Target, a DUF4102 domain-containing protein from Sphingomonas: MALTALAIRNAKPRAKPHKLADAHSLYLLITPSGAKYWRLGYRFLDKQKTLALGVWPDVGLAEARDKRDAARKLIADSVDPLIETRRRKLCAQIDATIFQGCRRGMVS

Starting nanobody, numbered sequentially along the chain: QVQLVESGGGLVQVGGSLRLSCVVSGSIKRIGYAGWYRQAPGKRREMVADISSDGSANYAGSVKGRFTISRDNAKKTSYLQMNNVKPEDTGVYYCRLSNLSSYWGQGTQVTVSS

This is the structural model for those sequences.
Amino acid sequence: MALTALAIRNAKPRAKPHKLADAHSLYLLITPSGAKYWRLGYRFLDKQKTLALGVWPDVGLAEARDKRDAARKLIADSVDPLIETRRRKLCAQIDATIFQGCRRGMVS
Amino acid sequence: QVQLVESGGGLVQVGGSLRLSCVVSGSIKRIGYAGWYRQAPGKRREMVADISSDGSANYAGSVKGRFTISRDNAKKTSYLQMNNVKPEDTGVYYCRLSNLSSYWGQGTQVTVSS
């Protein structure tokens, strides 16, 4: 079942971590301390992997769903979104005139 | 390097209108999620409006019917049209872009005076 903003806001921690699922393998991980993390489960090169998409409420439901869809497009193109996320973070922080991989417009 | 540059902030009288713009610069191929957030003195940053890649828009209840978010994908620009502004709309407005990673602008001050 798809999540709602109300369901996310009202979700309470339990003794063990638990998940609230949305569509297409997006879920919200709720820790015993009450932290709420967006995650995407996916398979890549025959391995089950998990992509962190941010922390609620900094990343809201609409943004998390958009990030999921962006990641799913990468997976469909045989690009590991975990690696691509790290590359984009690096390029956002460094001077593109110094790192040639960023100057070719590889940040997206 | 990706930079978000906000413009259009300033002083506006109660009941007036203001249009905020956010232009993406740097080596980015696609705009995905775009949002506008605000932070009033002594308060947490809150979402005001956002628009998803598919064009679906969401608004905070306090601004629904008064503010409109829009996007020009060709110009890599998002807009927040603020109509019928109220004193509680005062704050620093931040542009946010997400495309797998999230980016913030530096913010633009909006001050609503009576």

All structures and outcomes here came from computation, so "better" and "worse" reflect predictions, not measured affinities.

## Variant 1: CDR2 and CDR3

Ser53Arg/Asn99Ile/Ser101Asp/Ser102Tyr was predicted to impair binding severely, and no reliable pose emerged. In the baseline, binder Ser53 hydrogen-bonded to target Asp66, and Ser102 to target Glu63 and Lys67. Bulky replacements may have disrupted these close polar contacts, but no single swap could be blamed.

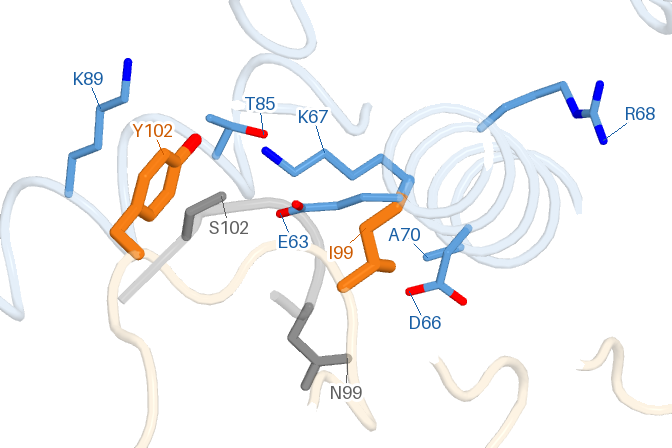
Asn99Ile and Ser102Tyr near target Glu63, Lys67 and Ala70, with old side chains gray, new ones orange and target residues blue. Throughout, dashed lines are the polar contacts of just the one model drawn; a bond that most other predictions lack is treated as absent in the text.

## Variant 2: position 27

Ser27Gly left the modelled interface essentially unchanged and was not kept. Neither residue made a lasting target contact from this CDR1 position, so the hydroxyl appeared dispensable.

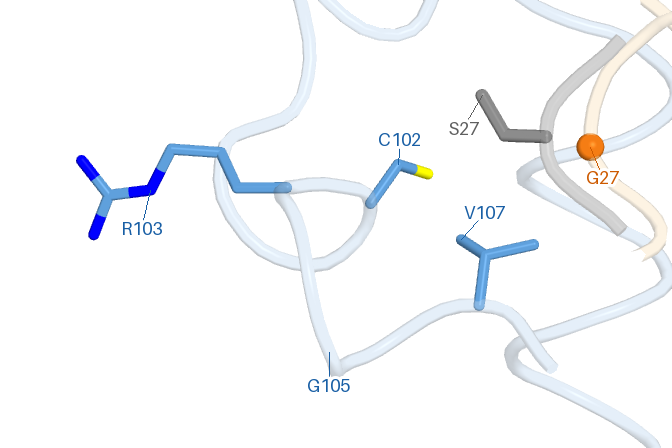
Ser27Gly with target Cys102, Arg103 and Val107.

## Variant 3: position 102

Ser102Gln was disfavored by the calculation. The CDR3 serine had hydrogen-bonded to both Glu63 and Lys67 on a target helix, whereas glutamine kept only Lys67. Binder Arg96 also lost its salt bridge to target Asp58. A short hydroxyl, able to donate and accept hydrogen bonds, probably fitted this charged pair better.

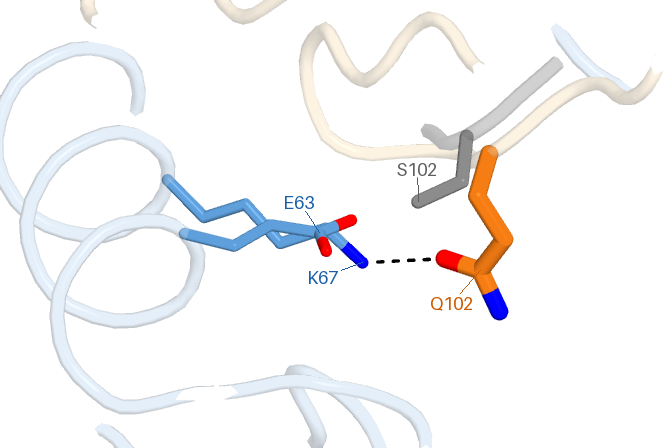
Ser102Gln with target Glu63 and Lys67.

## Variant 4: CDR1 and CDR3

With Lys29Pro/Ala34Met/Asn99Tyr/Ser101Gly, the modelled interface deteriorated. Binder Pro29 and Tyr99 packed against target Arg88, and Tyr99 also against Ala70. However, Gly101 gave up serine's faint contacts, and binder Arg96 lost its salt bridge to target Asp58 and its packing on Glu63. The losses apparently outweighed the new packing.

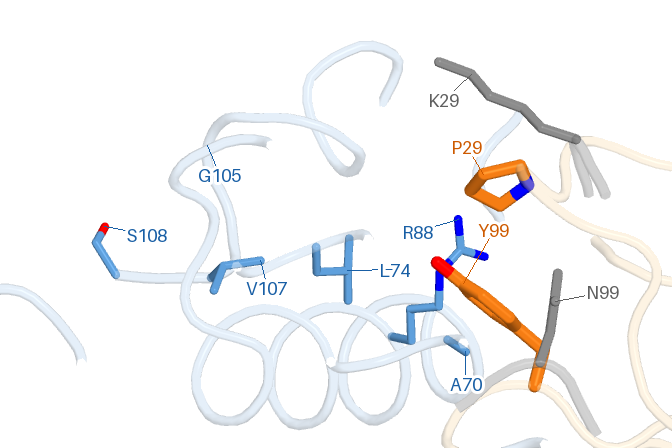
Asn99Tyr and Lys29Pro with target Ala70, Leu74, Arg88 and Val107.

## Variant 5: position 100

Leu100Gly was expected to reduce affinity sharply. This CDR3 leucine had rested against target Ala71, Glu84, Thr85 and Arg88. Glycine offered only a backbone hydrogen bond to target Lys67, and the pose shifted. Leucine probably served as a hydrophobic anchor, since even charged residues present nonpolar carbons for packing.

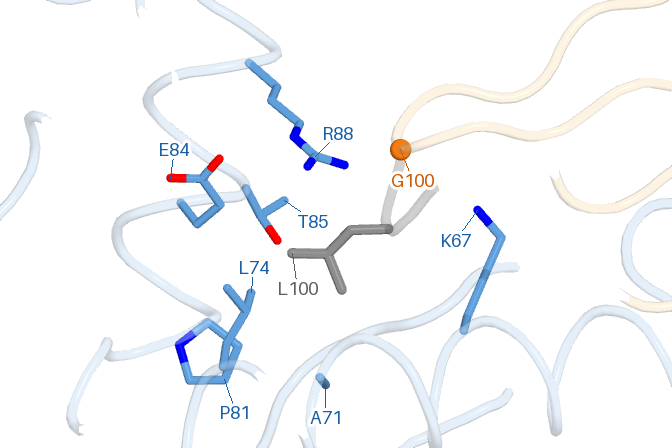
Leu100Gly with target Lys67, Ala71, Glu84, Thr85 and Arg88.

## Variant 6: position 33

Tyr33His was far inferior by the score. Like the CDR1 tyrosine, histidine packed on target Ala62, Glu63 and Asp66 and hydrogen-bonded to Asp66. Yet the pose moved, and binder Arg96 lost its salt bridge to target Asp58. The larger ring may have helped seat the whole nanobody.

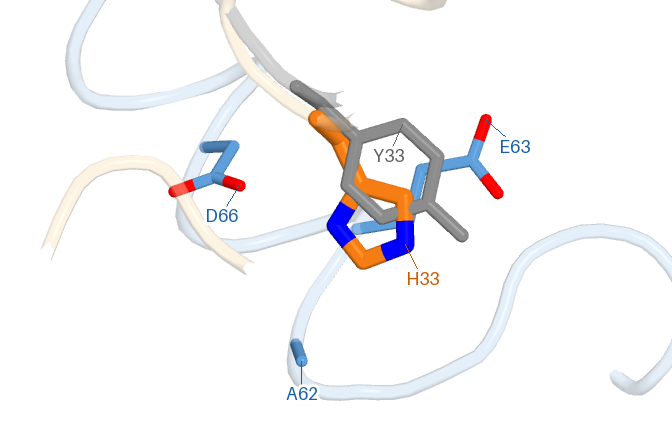
Tyr33His with target Ala62, Glu63 and Asp66.

## Variant 7: CDR2 and CDR3

Asp50Phe/Arg96Gly/Asn99Glu/Tyr103Arg was strongly disfavored, yielding no trustworthy pose. Binder Arg96 had formed salt bridges with target Asp58 and Glu63, while the other replaced residues made little or no contact. Removing the positive charge facing this acidic patch was a plausible cause, though it was not tested alone.

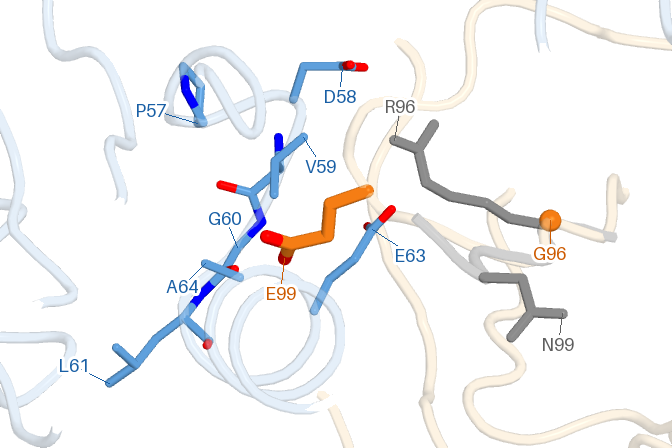
Asn99Glu and Arg96Gly, laid onto the earlier design's pose, with target Asp58, Val59 and Glu63.

## Variant 8: position 29

Lys29Phe was predicted to improve binding and became the baseline. The CDR1 lysine had only grazed target Val107, and phenylalanine had no stable contact, so the effect was presumably indirect. Binder Val2 gained packing and a backbone hydrogen bond with target Ala92, while binder Arg96 traded its salt bridge with target Asp58 for a hydrogen bond to that residue's backbone.

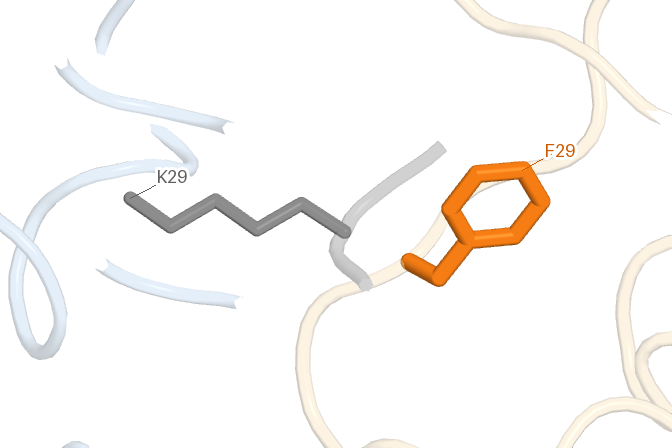
Lys29Phe, with the old binder laid onto the new pose and no target residue close enough to draw.

## Variant 9: position 99

Asn99Pro was expected to reduce affinity greatly, and the complex could not be placed with confidence. In the new baseline, binder Asn99 hydrogen-bonded to target Arg88. Proline removed that side-chain bond and may also have constrained the backbone beside binder Leu100.

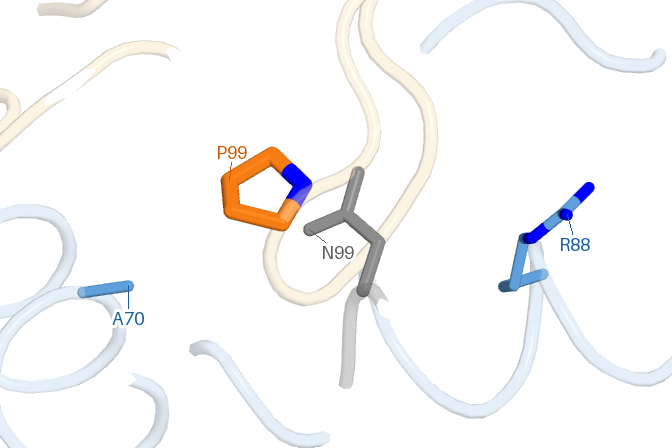
Asn99Pro with target Ala70 and Arg88.

## Variant 10: position 98

After Ser98Gly, the modelled interface deteriorated. This CDR3 position lost its hydrogen bond to target Glu63. Nearby, binder Asn99 let go of target Arg88, and binder Ser101 of target Lys89. New contacts elsewhere apparently failed to compensate in this version of the loop.

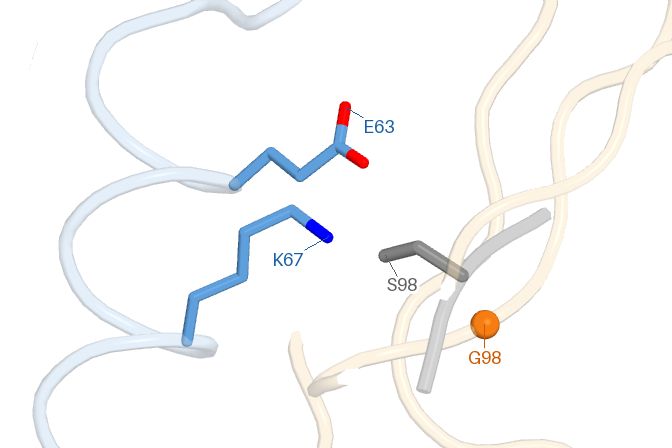
Ser98Gly with target Glu63 and Lys67.

## Variant 11: position 99

Asn99Tyr alone was far inferior by the score, with no dependable pose. It replaced the asparagine that hydrogen-bonded to target Arg88. Because tyrosine had packed against the target in variant 4, its fit probably depended on the surrounding binder residues.

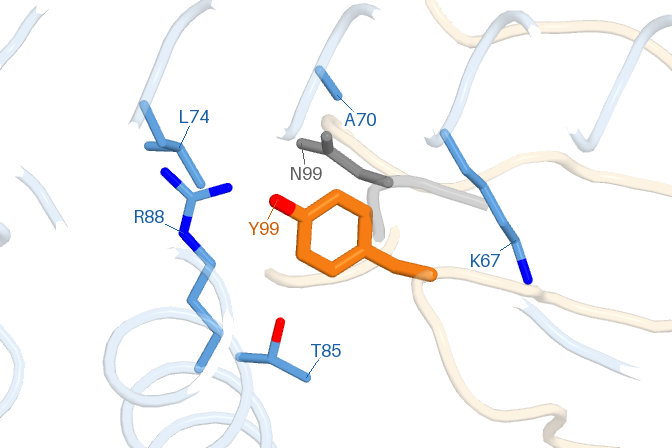
Asn99Tyr with target Ala70, Leu74 and Arg88.

## Variant 12: position 33

Tyr33Lys was predicted to impair binding badly. Lysine formed a salt bridge with target Glu63 but lost tyrosine's packing on Ala62 and Asp66, and the nanobody adopted a different pose. Complementary charge seemed a poor substitute for a broad ring lying against the helix.

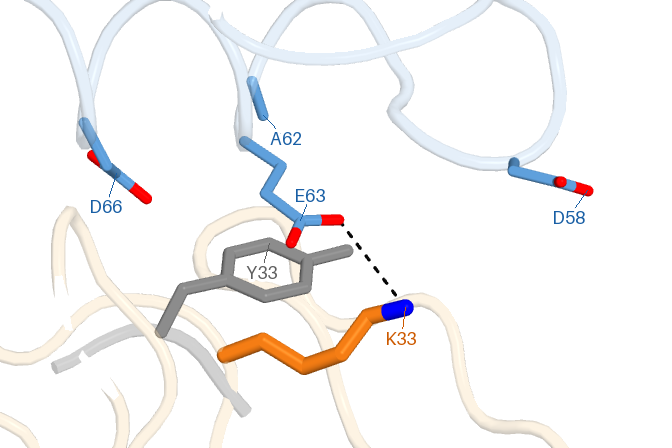
Tyr33Lys with target Ala62, Glu63 and Asp66.

## Variant 13: position 52

Ser52Phe was heavily disfavored by the calculation and gave no credible pose. The small CDR2 serine had packed against target Asp66, where there was probably too little room for a phenyl ring.

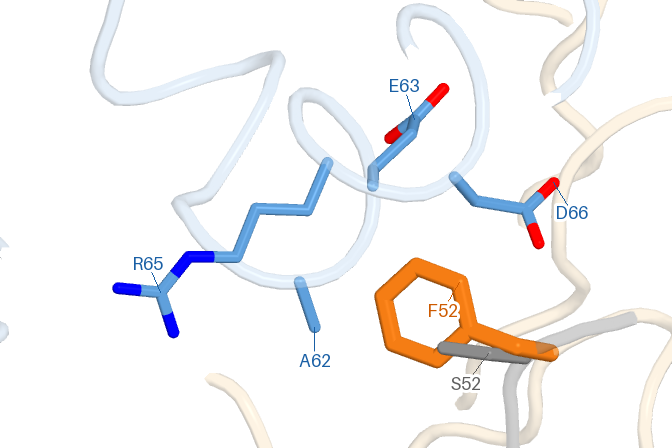
Ser52Phe, laid onto the earlier design's pose, with target Ala62, Arg65 and Asp66.

## Variant 14: position 32

Gly32Glu was about neutral by the score, and the baseline stood. The CDR1 glycine had only brushed target Asp66, and glutamate brought a like charge close to it. The contacts did not explain why this carried no clear penalty.

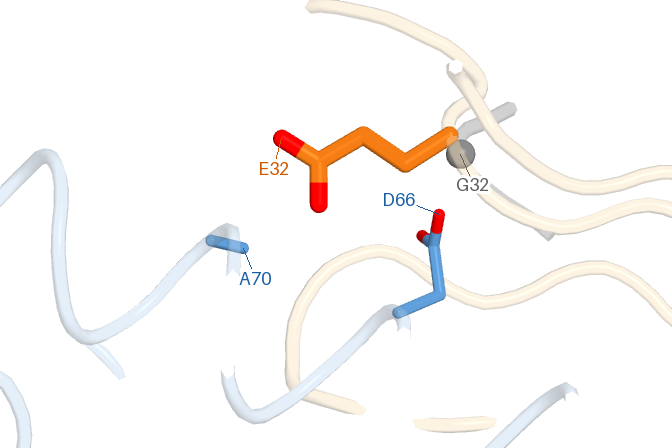
Gly32Glu with target Asp66 and Ala70.

## Variant 15: CDR1 and CDR3

Phe29Pro/Ala34Met/Asn99Tyr/Ser101Leu was expected to enhance affinity, and all four swaps were carried forward. In a shifted pose, binder Tyr99 packed on target Ala70 and Arg88, and Leu101 extended serine's packing on target Lys89 to Arg88. Binder Pro29 hardly reached the target, and Met34 made no steady contact. Binder Arg96 regained its salt bridge to target Asp58, although the contacts of binder Val2 disappeared.

This sequence differed from variant 4 only in having leucine instead of glycine at position 101. Leucine therefore made the difference between them, probably by covering the nonpolar stems of target Arg88 and Lys89.

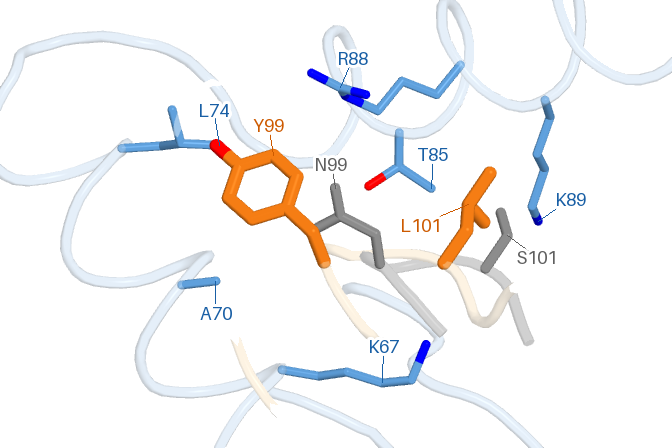
Ser101Leu and Asn99Tyr with target Ala70, Arg88 and Lys89.

## Variant 16: position 98

Ser98Gly, applied to this baseline, improved the modelled interface and was kept. The position lost its hydrogen bond to target Glu63 and most of its packing on Glu63 and Lys67, so the contacts did not explain the gain. The same swap had been disfavored in variant 10. Glycine's flexibility may have suited the loop only once it carried the bulkier Tyr99 and Leu101.

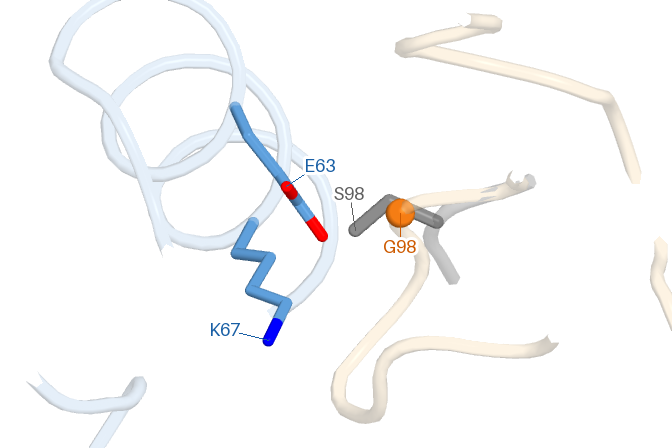
Ser98Gly with target Glu63 and Lys67.

## Variant 17: position 33

Tyr33Asn was predicted to impair binding, and the baseline was retained. Asparagine kept the backbone hydrogen bond to target Asp66 but packed only on Glu63. As the pose shifted, binder Arg30 gained a salt bridge to target Asp69, while binder Arg96 lost its bonds to target Asp58. Again, tyrosine's broad ring seemed important for positioning.

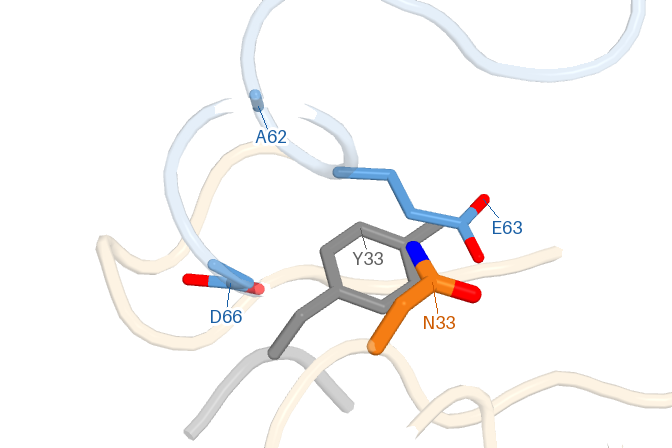
Tyr33Asn with target Ala62, Glu63 and Asp66.

## The resulting design

Variant 16 was the best overall, carrying Lys29Pro/Ala34Met/Ser98Gly/Asn99Tyr/Ser101Leu relative to the start. It was far superior to the starting nanobody by the score, and its interface was predicted with confidence.

Final sequence: QVQLVESGGGLVQVGGSLRLSCVVSGSIPRIGYMGWYRQAPGKRREMVADISSDGSANYAGSVKGRFTISRDNAKKTSYLQMNNVKPEDTGVYYCRLGYLLSYWGQGTQVTVSS

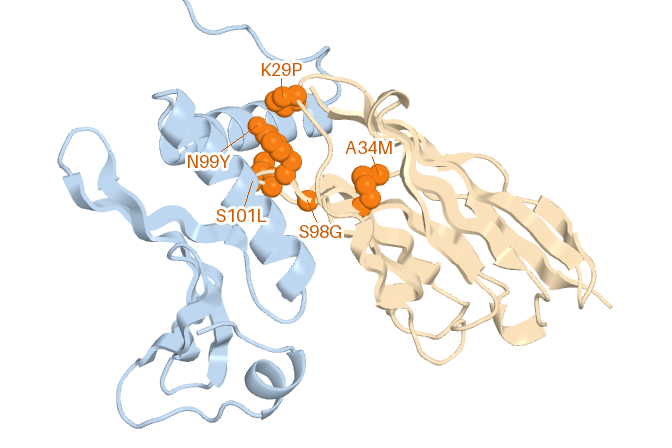
The whole final complex, with the target pale blue, the binder pale orange and side chains that differ from the start as orange spheres.

## What the target wants

On the acidic patch, the predictions favored binder Tyr33 lying across target Ala62, Glu63 and Asp66, with positively charged Arg96 pairing with target Asp58 and Glu63. Small polar side chains suited the close approaches: binder Ser52 and Ser53 at target Asp66, and Ser102 at target Glu63 and Lys67. The evidence for Ser53 and Arg96 came from contacts and combined swaps only.

On the neighboring helical surface, the predictions favored substantial nonpolar packing from CDR3. Binder Tyr99 met target Ala70 and Arg88, Leu100 covered Ala70, Ala71, Leu74 and Glu84, and Leu101 covered Thr85, Arg88 and Lys89. Tyr99 and Gly98 were favored only in the loop that also carried Leu101, so neither should be assumed to transfer alone.

The calculation argued against replacing Tyr33 with histidine, lysine or asparagine, enlarging Ser52 or Ser102, putting proline at binder position 99, and stripping position 100 or 101 down to glycine.